Student: The target is a PIN domain-containing protein from Cyanophyceae, with this sequence: MNQVIILDTGPLGLVTNPKLSPESIECARWLQNHINSGSRVIIPEIADYEVRRELLRANKIKGIARLDDLAKFLEYLPITTTAMQKAA

The starting nanobody is: QVQLQESGGGLVQAGGSLRLSCAASGSIDDDDPMGWYRQAPGKEREFVAAILFYGLMKYRDSVKGRFTISRDNAKNTVYLQMNSLKPEDTAVYYCAADESGDGLEYDYWGQGTQVTVSS

Here is the predicted structure of the unmutated complex.
């Protein structure tokens, strides 16, 4: 049975971080295994927003590029206007 | 600036194999997405395969298990190994690359290489 995998801020942050670490490599391997098995891997817009905000704050231009590439590469779930009303 | 040069296309019988190469000149790093697209006459260009940072790979469903994308970063070259070729794989195959920093669409395209699979 194929799974639906929601790529929340933790894994999304690990895989887009330009600083190479064992945790990021392990996360990428995990992600590739789900892609290979035919699972639906979905980036929620809220996770994109939270990770993008941190990458921008830290001036991690390569991380932003990775996030953009991954958003084209995987399925993307936009949020509604109602959810946007809760943002600070 | 990046230039992409495809090679390895040709005429092959169904069930055969071909290996496409795409050599990139200029500043492409191993993080930059590269991929293969194809277009048959009278049809829209379609995605075939892509390789991203960490070697993440995605394939069009109809080629999974038959095609393999790989990258040799030392040579700035991406490959598409095509096995068990079918007549419906006949198309012009294009290499594409995205320069990191923009991220929104492929910035560079090759001229294409013809693949013809005869029955």
């Amino acid at each position: 049975m194929n799974q639906v995998i929601i790529l929340d801020t933790g894994p999304l942050g690990l895989v887009t971080n330009p600083k190479l670490s064992p945790e990021s490599i392990e996360c990428a391997r995990w992600l590739q295994n789900h892609i290979n098995s035919g699972s639906r891997v979905i980036i929620p817009e809220i996770a994109d927003y939270e990770v993008r905000r941190e990458l921008l704050r830290a001036n991690k231009i390569k991380g932003i590029a990775r996030l953009d590439d991954l958003a084209k590469f995987l399925e993307y779930l936009p949020i509604t206007t109602t959810a946007m009303q809760k943002a600070a | 600036q990046v230039q992409l040069q495809e090679s390895g296309g040709g005429l092959v019988q169904a069930g055969g194999s071909l290996r496409l190469s795409c050599a990139a000149s200029g500043s492409i790093d191993d993080d930059d997405p590269m991929g293969w697209y194809r277009q048959a006459p009278g049809k829209e260009r379609e995605f075939v395969a892509a390789i991203l940072f960490y070697g993440l790979m995605k394939y069009r469903d109809s080629v999974k298990g038959r095609f393999t994308i790989s990258r040799d970063n030392a040579k700035n070259t991406v490959y598409l190994q095509m096995n068990s070729l079918k007549p419906e794989d006949t198309a012009v195959y294009y290499c594409a690359a995205d320069e990191s920093g923009d991220g929104l669409e492929y910035d560079y395209w090759g001229q294409g290489t013809q693949v013809t699979v005869s029955s």

Tutor: Every structure and every effect on binding discussed here is a computed prediction, not a measurement.

Student: What does lysine in place of the binder's Leu56 do?

Tutor: It is predicted to be very harmful compared with the starting design, our reference until a mutant beats it. Leu56, in CDR2, rests against the target's helical residues Leu31, Gln32 and Phe73. With lysine, the binder has no reliable placement, plausibly because a charge is costly to bury on this largely nonpolar patch.

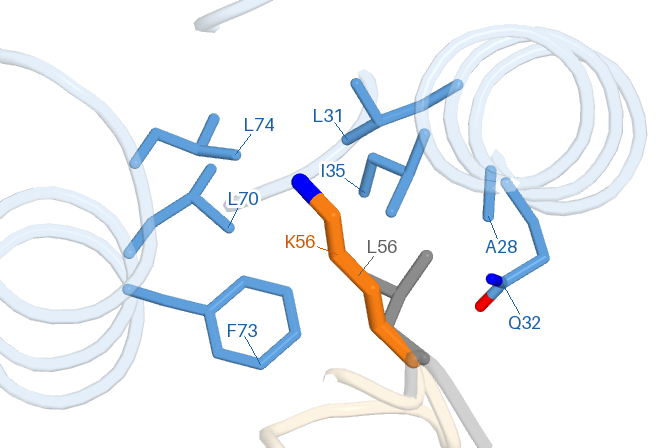
Lysine (orange) in place of Leu56 (gray), overlaid on the reference pose, with target residues including Leu31, Gln32 and Phe73 in blue. Each close-up shows one of several predicted models, with close polar atoms joined by dashes; only those that persist from model to model count as bonds in the text.

Student: And methionine in place of Leu56?

Tutor: That is predicted to be harmless, though no improvement, so leucine stays. Methionine keeps the target's Leu31 and Phe73 as partners and trades Gln32 for Val15 and Ala28, while binder Tyr54 picks up target Ile25. A flexible hydrophobic chain seems an adequate substitute.

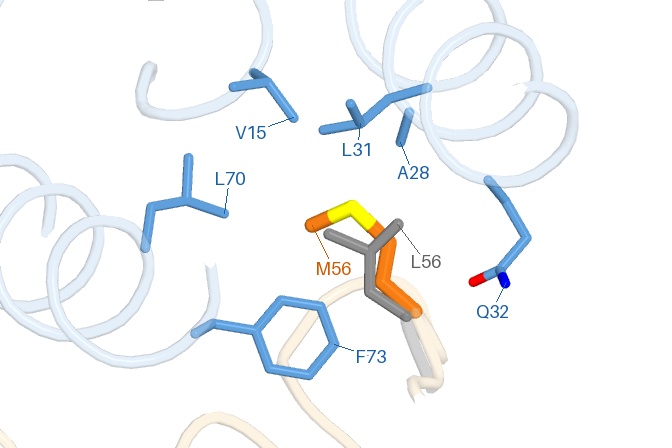
Methionine in place of Leu56, with target Val15, Ala28, Leu31 and Phe73.

Student: What about arginine in place of Pro33, together with leucine in place of Met57?

Tutor: The predicted effect is neutral, and neither is kept. Pro33, in CDR1, lies against target Asp69, whereas arginine loses that contact and sits near the similarly charged target Lys72. Binder position 57, in CDR2, hydrogen bonds to target Gln32 through its backbone, which leucine does just as methionine does.

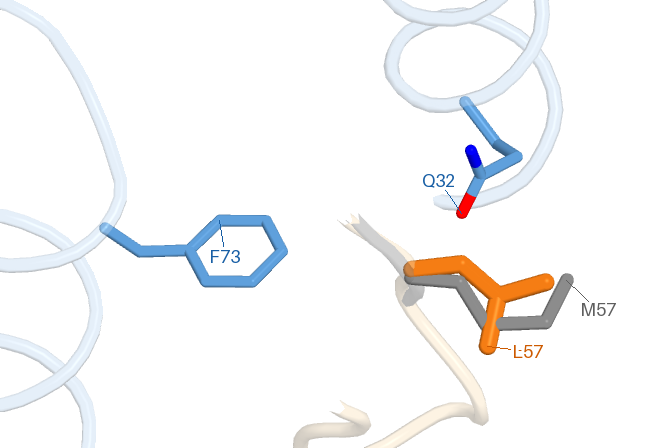
Leucine in place of Met57, with target Gln32 and Phe73.

Student: How does phenylalanine in place of Tyr54 fare?

Tutor: It comes out level in the prediction, leaving the reference unchanged. At this CDR2 position, both rings touch the target's Val15, Leu20, Ser24 and Ala28, so the hydroxyl appears dispensable. Binder Leu56 loses contact with target Phe73 at no evident cost.

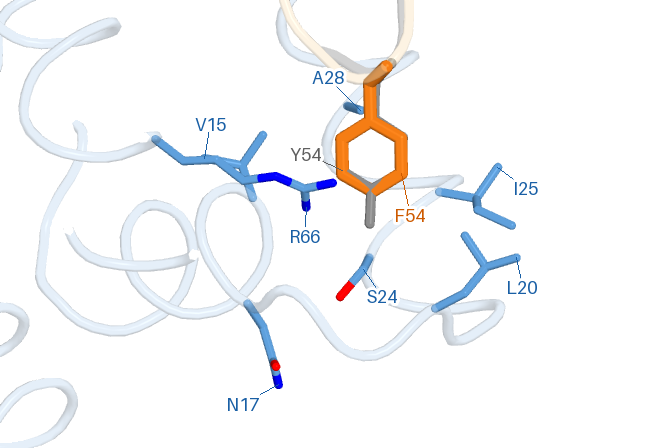
Phenylalanine in place of Tyr54, with target Val15, Leu20, Ser24 and Ala28.

Student: What happens with valine in place of Leu56?

Tutor: It is predicted to destabilize the complex, so it is dropped. No dependable arrangement emerges, but valine is shorter and branches nearer the backbone, so it may fail to fill the space between the target's Leu31, Gln32 and Phe73. Being hydrophobic is apparently not enough.

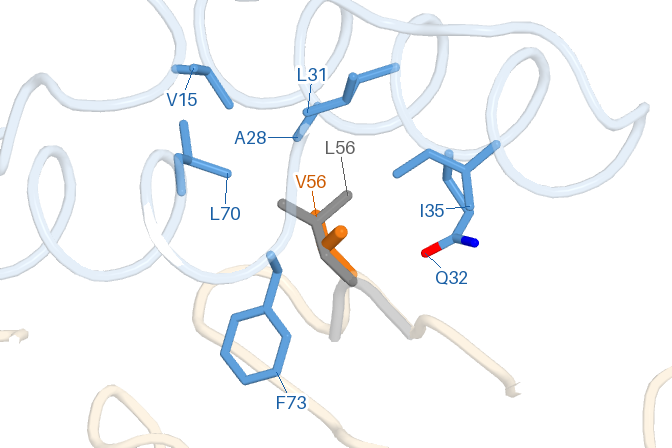
Valine in place of Leu56, with target Leu31, Gln32 and Phe73.

Student: And glutamine in place of Asp29?

Tutor: The replacement is predicted to be harmless, and the reference stands. This CDR1 aspartate only grazes target Lys62, and glutamine finds no lasting partner, so little seems to depend on it. Elsewhere, binder Leu52 gains contact with target Leu70, and binder Asp31 stops leaning on target Lys62.

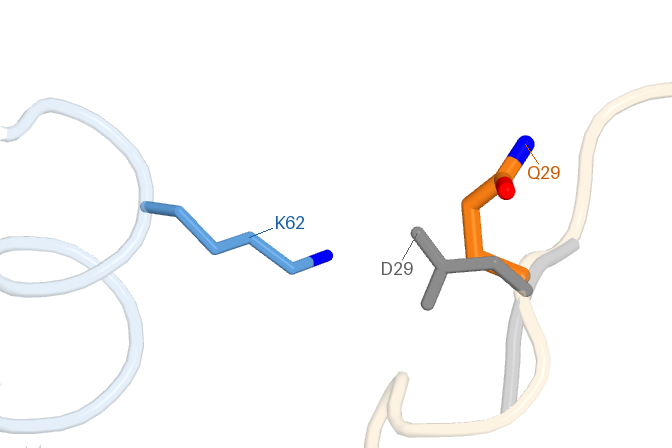
Glutamine in place of Asp29, with target Lys62.

Student: What does histidine in place of Pro33 do?

Tutor: Its predicted effect is neutral, so proline remains. Histidine touches target Phe73 as well as Asp69, binder Leu52 reaches target Leu70, and binder Tyr54 hydrogen bonds to the backbone of target Asn17. However, binder Asp32 now lies near target Asp69, and their repulsion may offset those gains.

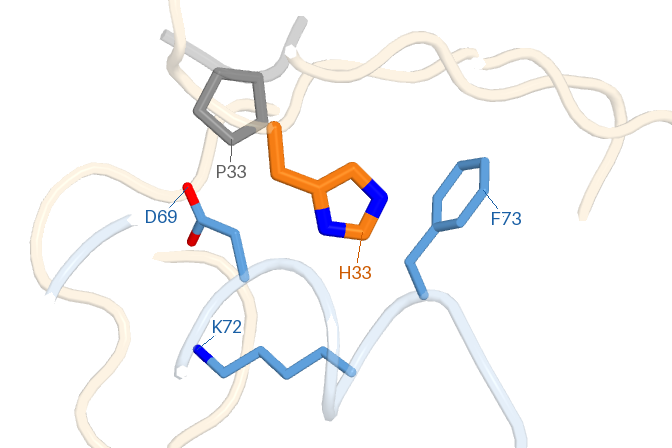
Histidine in place of Pro33, with target Asp69, Lys72 and Phe73.

Student: How about isoleucine in place of Leu52?

Tutor: This mutant comes out ahead in the prediction and becomes the reference. Leucine at this CDR2 position touches the target's Asp69 and Phe73, while isoleucine touches only Phe73. The contacts alone do not explain the gain, though branching near the backbone might steady the loop.

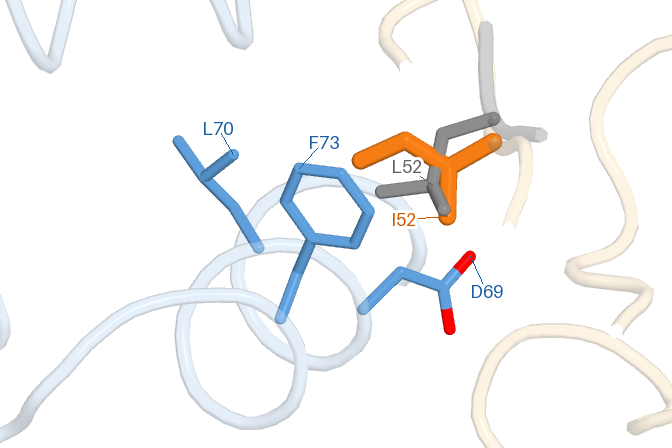
Isoleucine in place of Leu52, with target Asp69, Leu70 and Phe73.

Student: What of serine in place of Asp30, with leucine in place of Tyr54?

Tutor: The pair is predicted to be helpful, and both join Ile52 in the reference. Neither residue at CDR1 position 30 has a consistent target partner. Tyr54 was touching the target's Val15, Leu20 and Ala28, and leucine retains just Ala28. A large ring thus seems unnecessary, but the contacts offer no clear reason for the gain, and neither replacement can be credited alone.

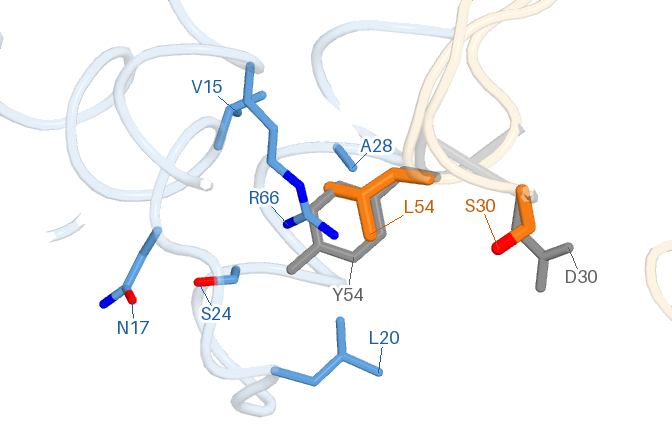
Leucine in place of Tyr54 and serine in place of Asp30, with target Val15, Leu20 and Ala28.

Student: And tryptophan in place of Leu56?

Tutor: The predicted effect is strongly negative, so leucine stays. Where leucine fits against the target's Leu31, Gln32 and Phe73, tryptophan leaves the binder without a trustworthy pose. It is probably too bulky, which together with lysine, valine and methionine suggests a site for a medium-sized nonpolar chain.

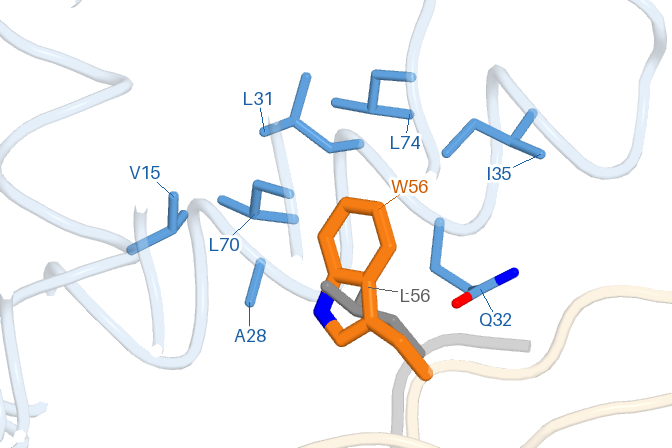
Tryptophan in place of Leu56, with target Ala28, Leu31, Gln32 and Leu70.

Student: What does tryptophan in place of Phe53 do?

Tutor: It comes out far behind in the prediction and is discarded. Phe53, in CDR2, nestles among the target's Val15, Arg66, Asp69 and Leu70. Tryptophan keeps most of this but exchanges packing against Val15 for a hydrogen bond to its backbone. Binder Lys58 gains target Ile35, while binder Ser100 loses its hydrogen bond to target Asp69. The larger ring may push the surrounding interface out of position.

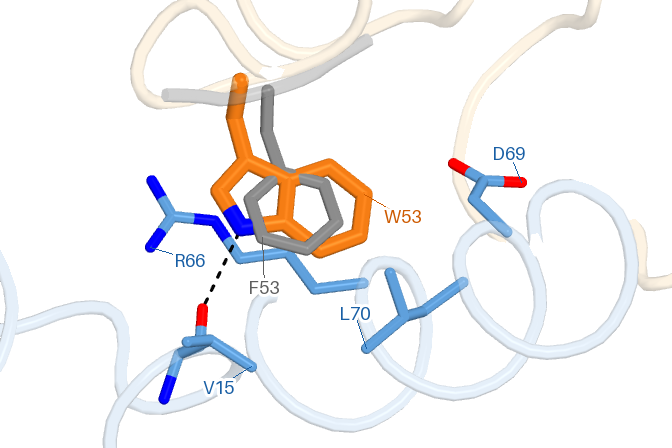
Tryptophan in place of Phe53, with target Val15, Arg66, Asp69 and Leu70.

Student: How about leucine in place of Phe53, plus aspartate in place of Ser100?

Tutor: Together they are predicted to destabilize the complex greatly, and neither is kept. Leucine holds the target's Arg66 and Leu70 but loses Asp69 and Val15, although binder Leu54 now reaches the latter. Ser100, in CDR3, touches target Ala65 and hydrogen bonds to target Asp69, whereas aspartate merely brushes Ala65. Reduced packing, an acid repelled by Asp69, or both could be responsible.

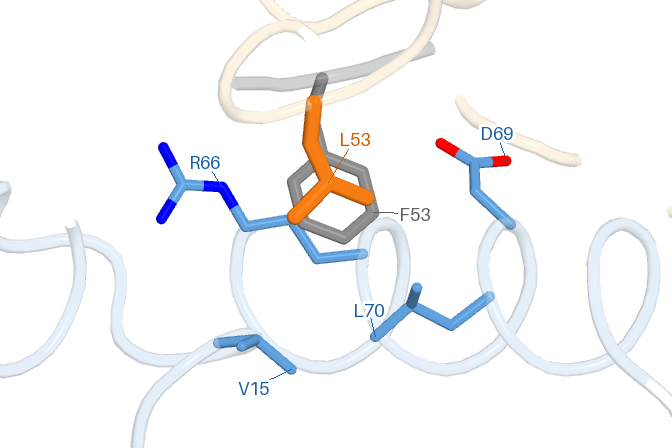
Leucine in place of Phe53, with target Val15, Arg66, Asp69 and Leu70.

Student: And alanine in place of Pro33, with asparagine in place of Phe53?

Tutor: This mutant is predicted to be very harmful, so the reference holds. It cannot be placed on the target with confidence. A small polar asparagine probably cannot reproduce the ring's packing around target Leu70, but losing proline's rigidity and its contact with target Asp69 may also matter.

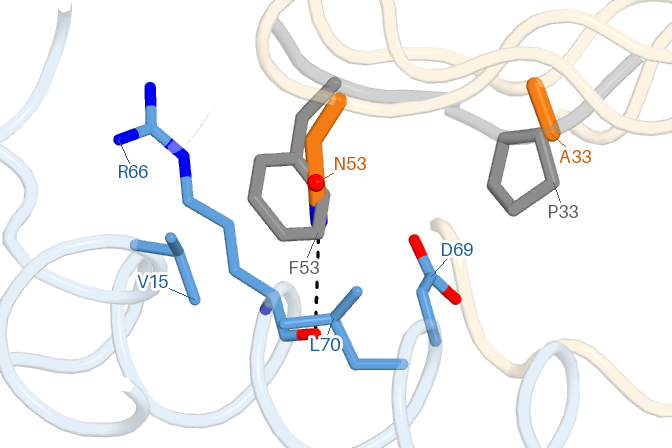
Asparagine in place of Phe53 and alanine in place of Pro33, with target Val15, Arg66, Asp69 and Leu70.

Student: What does histidine in place of Pro33 do on the current reference?

Tutor: Here the predicted effect is strongly negative, and proline is retained. Proline rests on target Asp69, while histidine now only skims the target's Asp69, Lys72 and Phe73. Binder Asp31 gains a salt bridge to target Lys62, but binder Ser100 loses its hydrogen bond to Asp69. Since this replacement is neutral in the starting design, the changes at binder positions 30, 52 and 54 seem to alter what fits here.

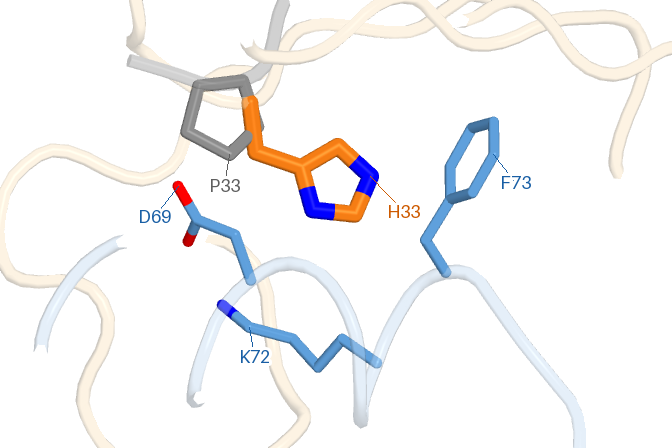
Histidine in place of Pro33, with target Asp69, Lys72 and Phe73.

Student: What about arginine in place of Asp102?

Tutor: It is predicted to stabilize the complex greatly and enters the reference. The CDR3 aspartate makes only glancing contact with target Lys72. With arginine, the backbones of binder Gly101, Arg102 and Gly103 all hydrogen bond to target Asp69, and binder Leu104 settles against it. Binder Pro33 and Phe53 let go of Asp69, and binder Asp98 loses its salt bridge to target Lys72. Arginine shows no salt bridge of its own, so reversing the charge may instead let the loop close around the target's acid.

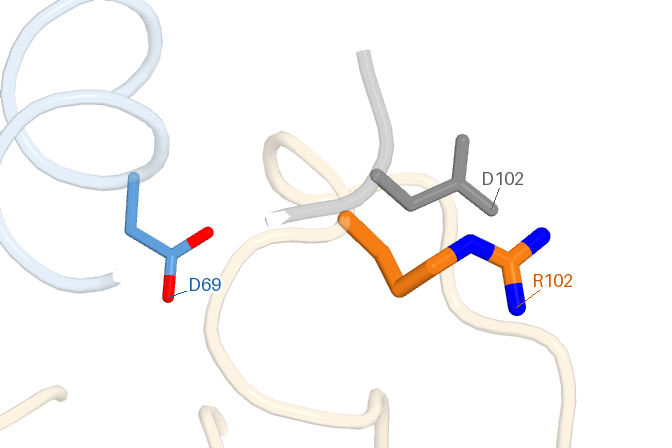
Arginine in place of Asp102, with target Asp69.

Student: And methionine in place of Leu56, with tyrosine in place of Met57?

Tutor: They come out even with the reference in the prediction and are not adopted. Methionine keeps target Leu31, exchanging Gln32 and Phe73 for Val15 and Ala28. Tyrosine preserves the packing and backbone hydrogen bond with target Gln32 and adds a hydrogen bond to target Asn36, without a net benefit for the pair.

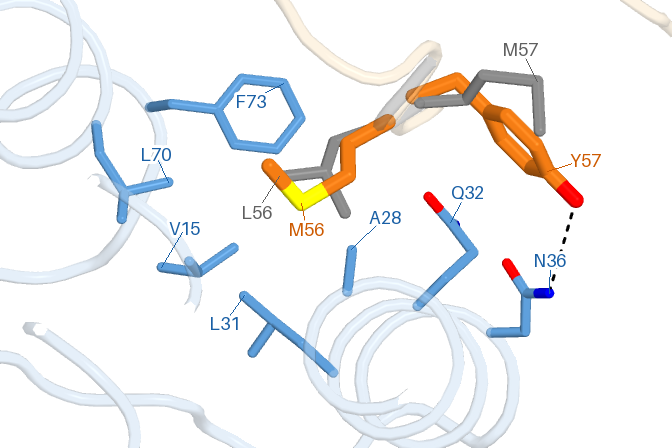
Methionine in place of Leu56 and tyrosine in place of Met57, with target Val15, Ala28, Leu31, Gln32 and Asn36.

Student: Which design is best overall?

Tutor: The one carrying Ser30, Ile52, Leu54 and Arg102, which comes out far ahead of the start in the prediction and has a confidently modelled interface. Its sequence is: QVQLQESGGGLVQAGGSLRLSCAASGSIDSDDPMGWYRQAPGKEREFVAAIIFLGLMKYRDSVKGRFTISRDNAKNTVYLQMNSLKPEDTAVYYCAADESGRGLEYDYWGQGTQVTVSS

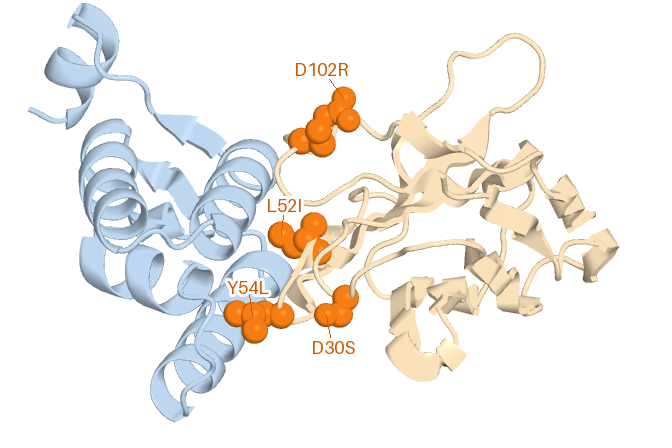
The whole final complex, with the target pale blue, the binder pale orange and the side chains that differ from the start as orange spheres.

Student: So what does this target want from a binder?

Tutor: The predictions favor a closely fitted hydrophobic CDR2. That means isoleucine at 52 against target Phe73, phenylalanine at 53 against target Arg66 and Leu70, and leucine or methionine at 56 against target Leu31. Leucine suffices at 54, beside target Val15 and Ala28.

Around that core, they favor a CDR3 whose backbone at 101 to 103 cradles target Asp69, with arginine preferred to aspartate at 102 and Leu104 covering the target's Asp69, Lys72 and Phe73. Binder Asp31 supplies a salt bridge to target Arg66, and binder Lys58 a hydrogen bond to the backbone of target Phe73. Binder position 57 holds target Gln32 through its backbone and appears to accept varied side chains.

They argue against a charged, short or very bulky residue at binder position 56, and against tryptophan at 53. Smaller residues at 53 are suspect too, though they appear only in paired replacements. They also favor keeping the binder's Pro33, where a replacement that is harmless in one design can be very harmful in another.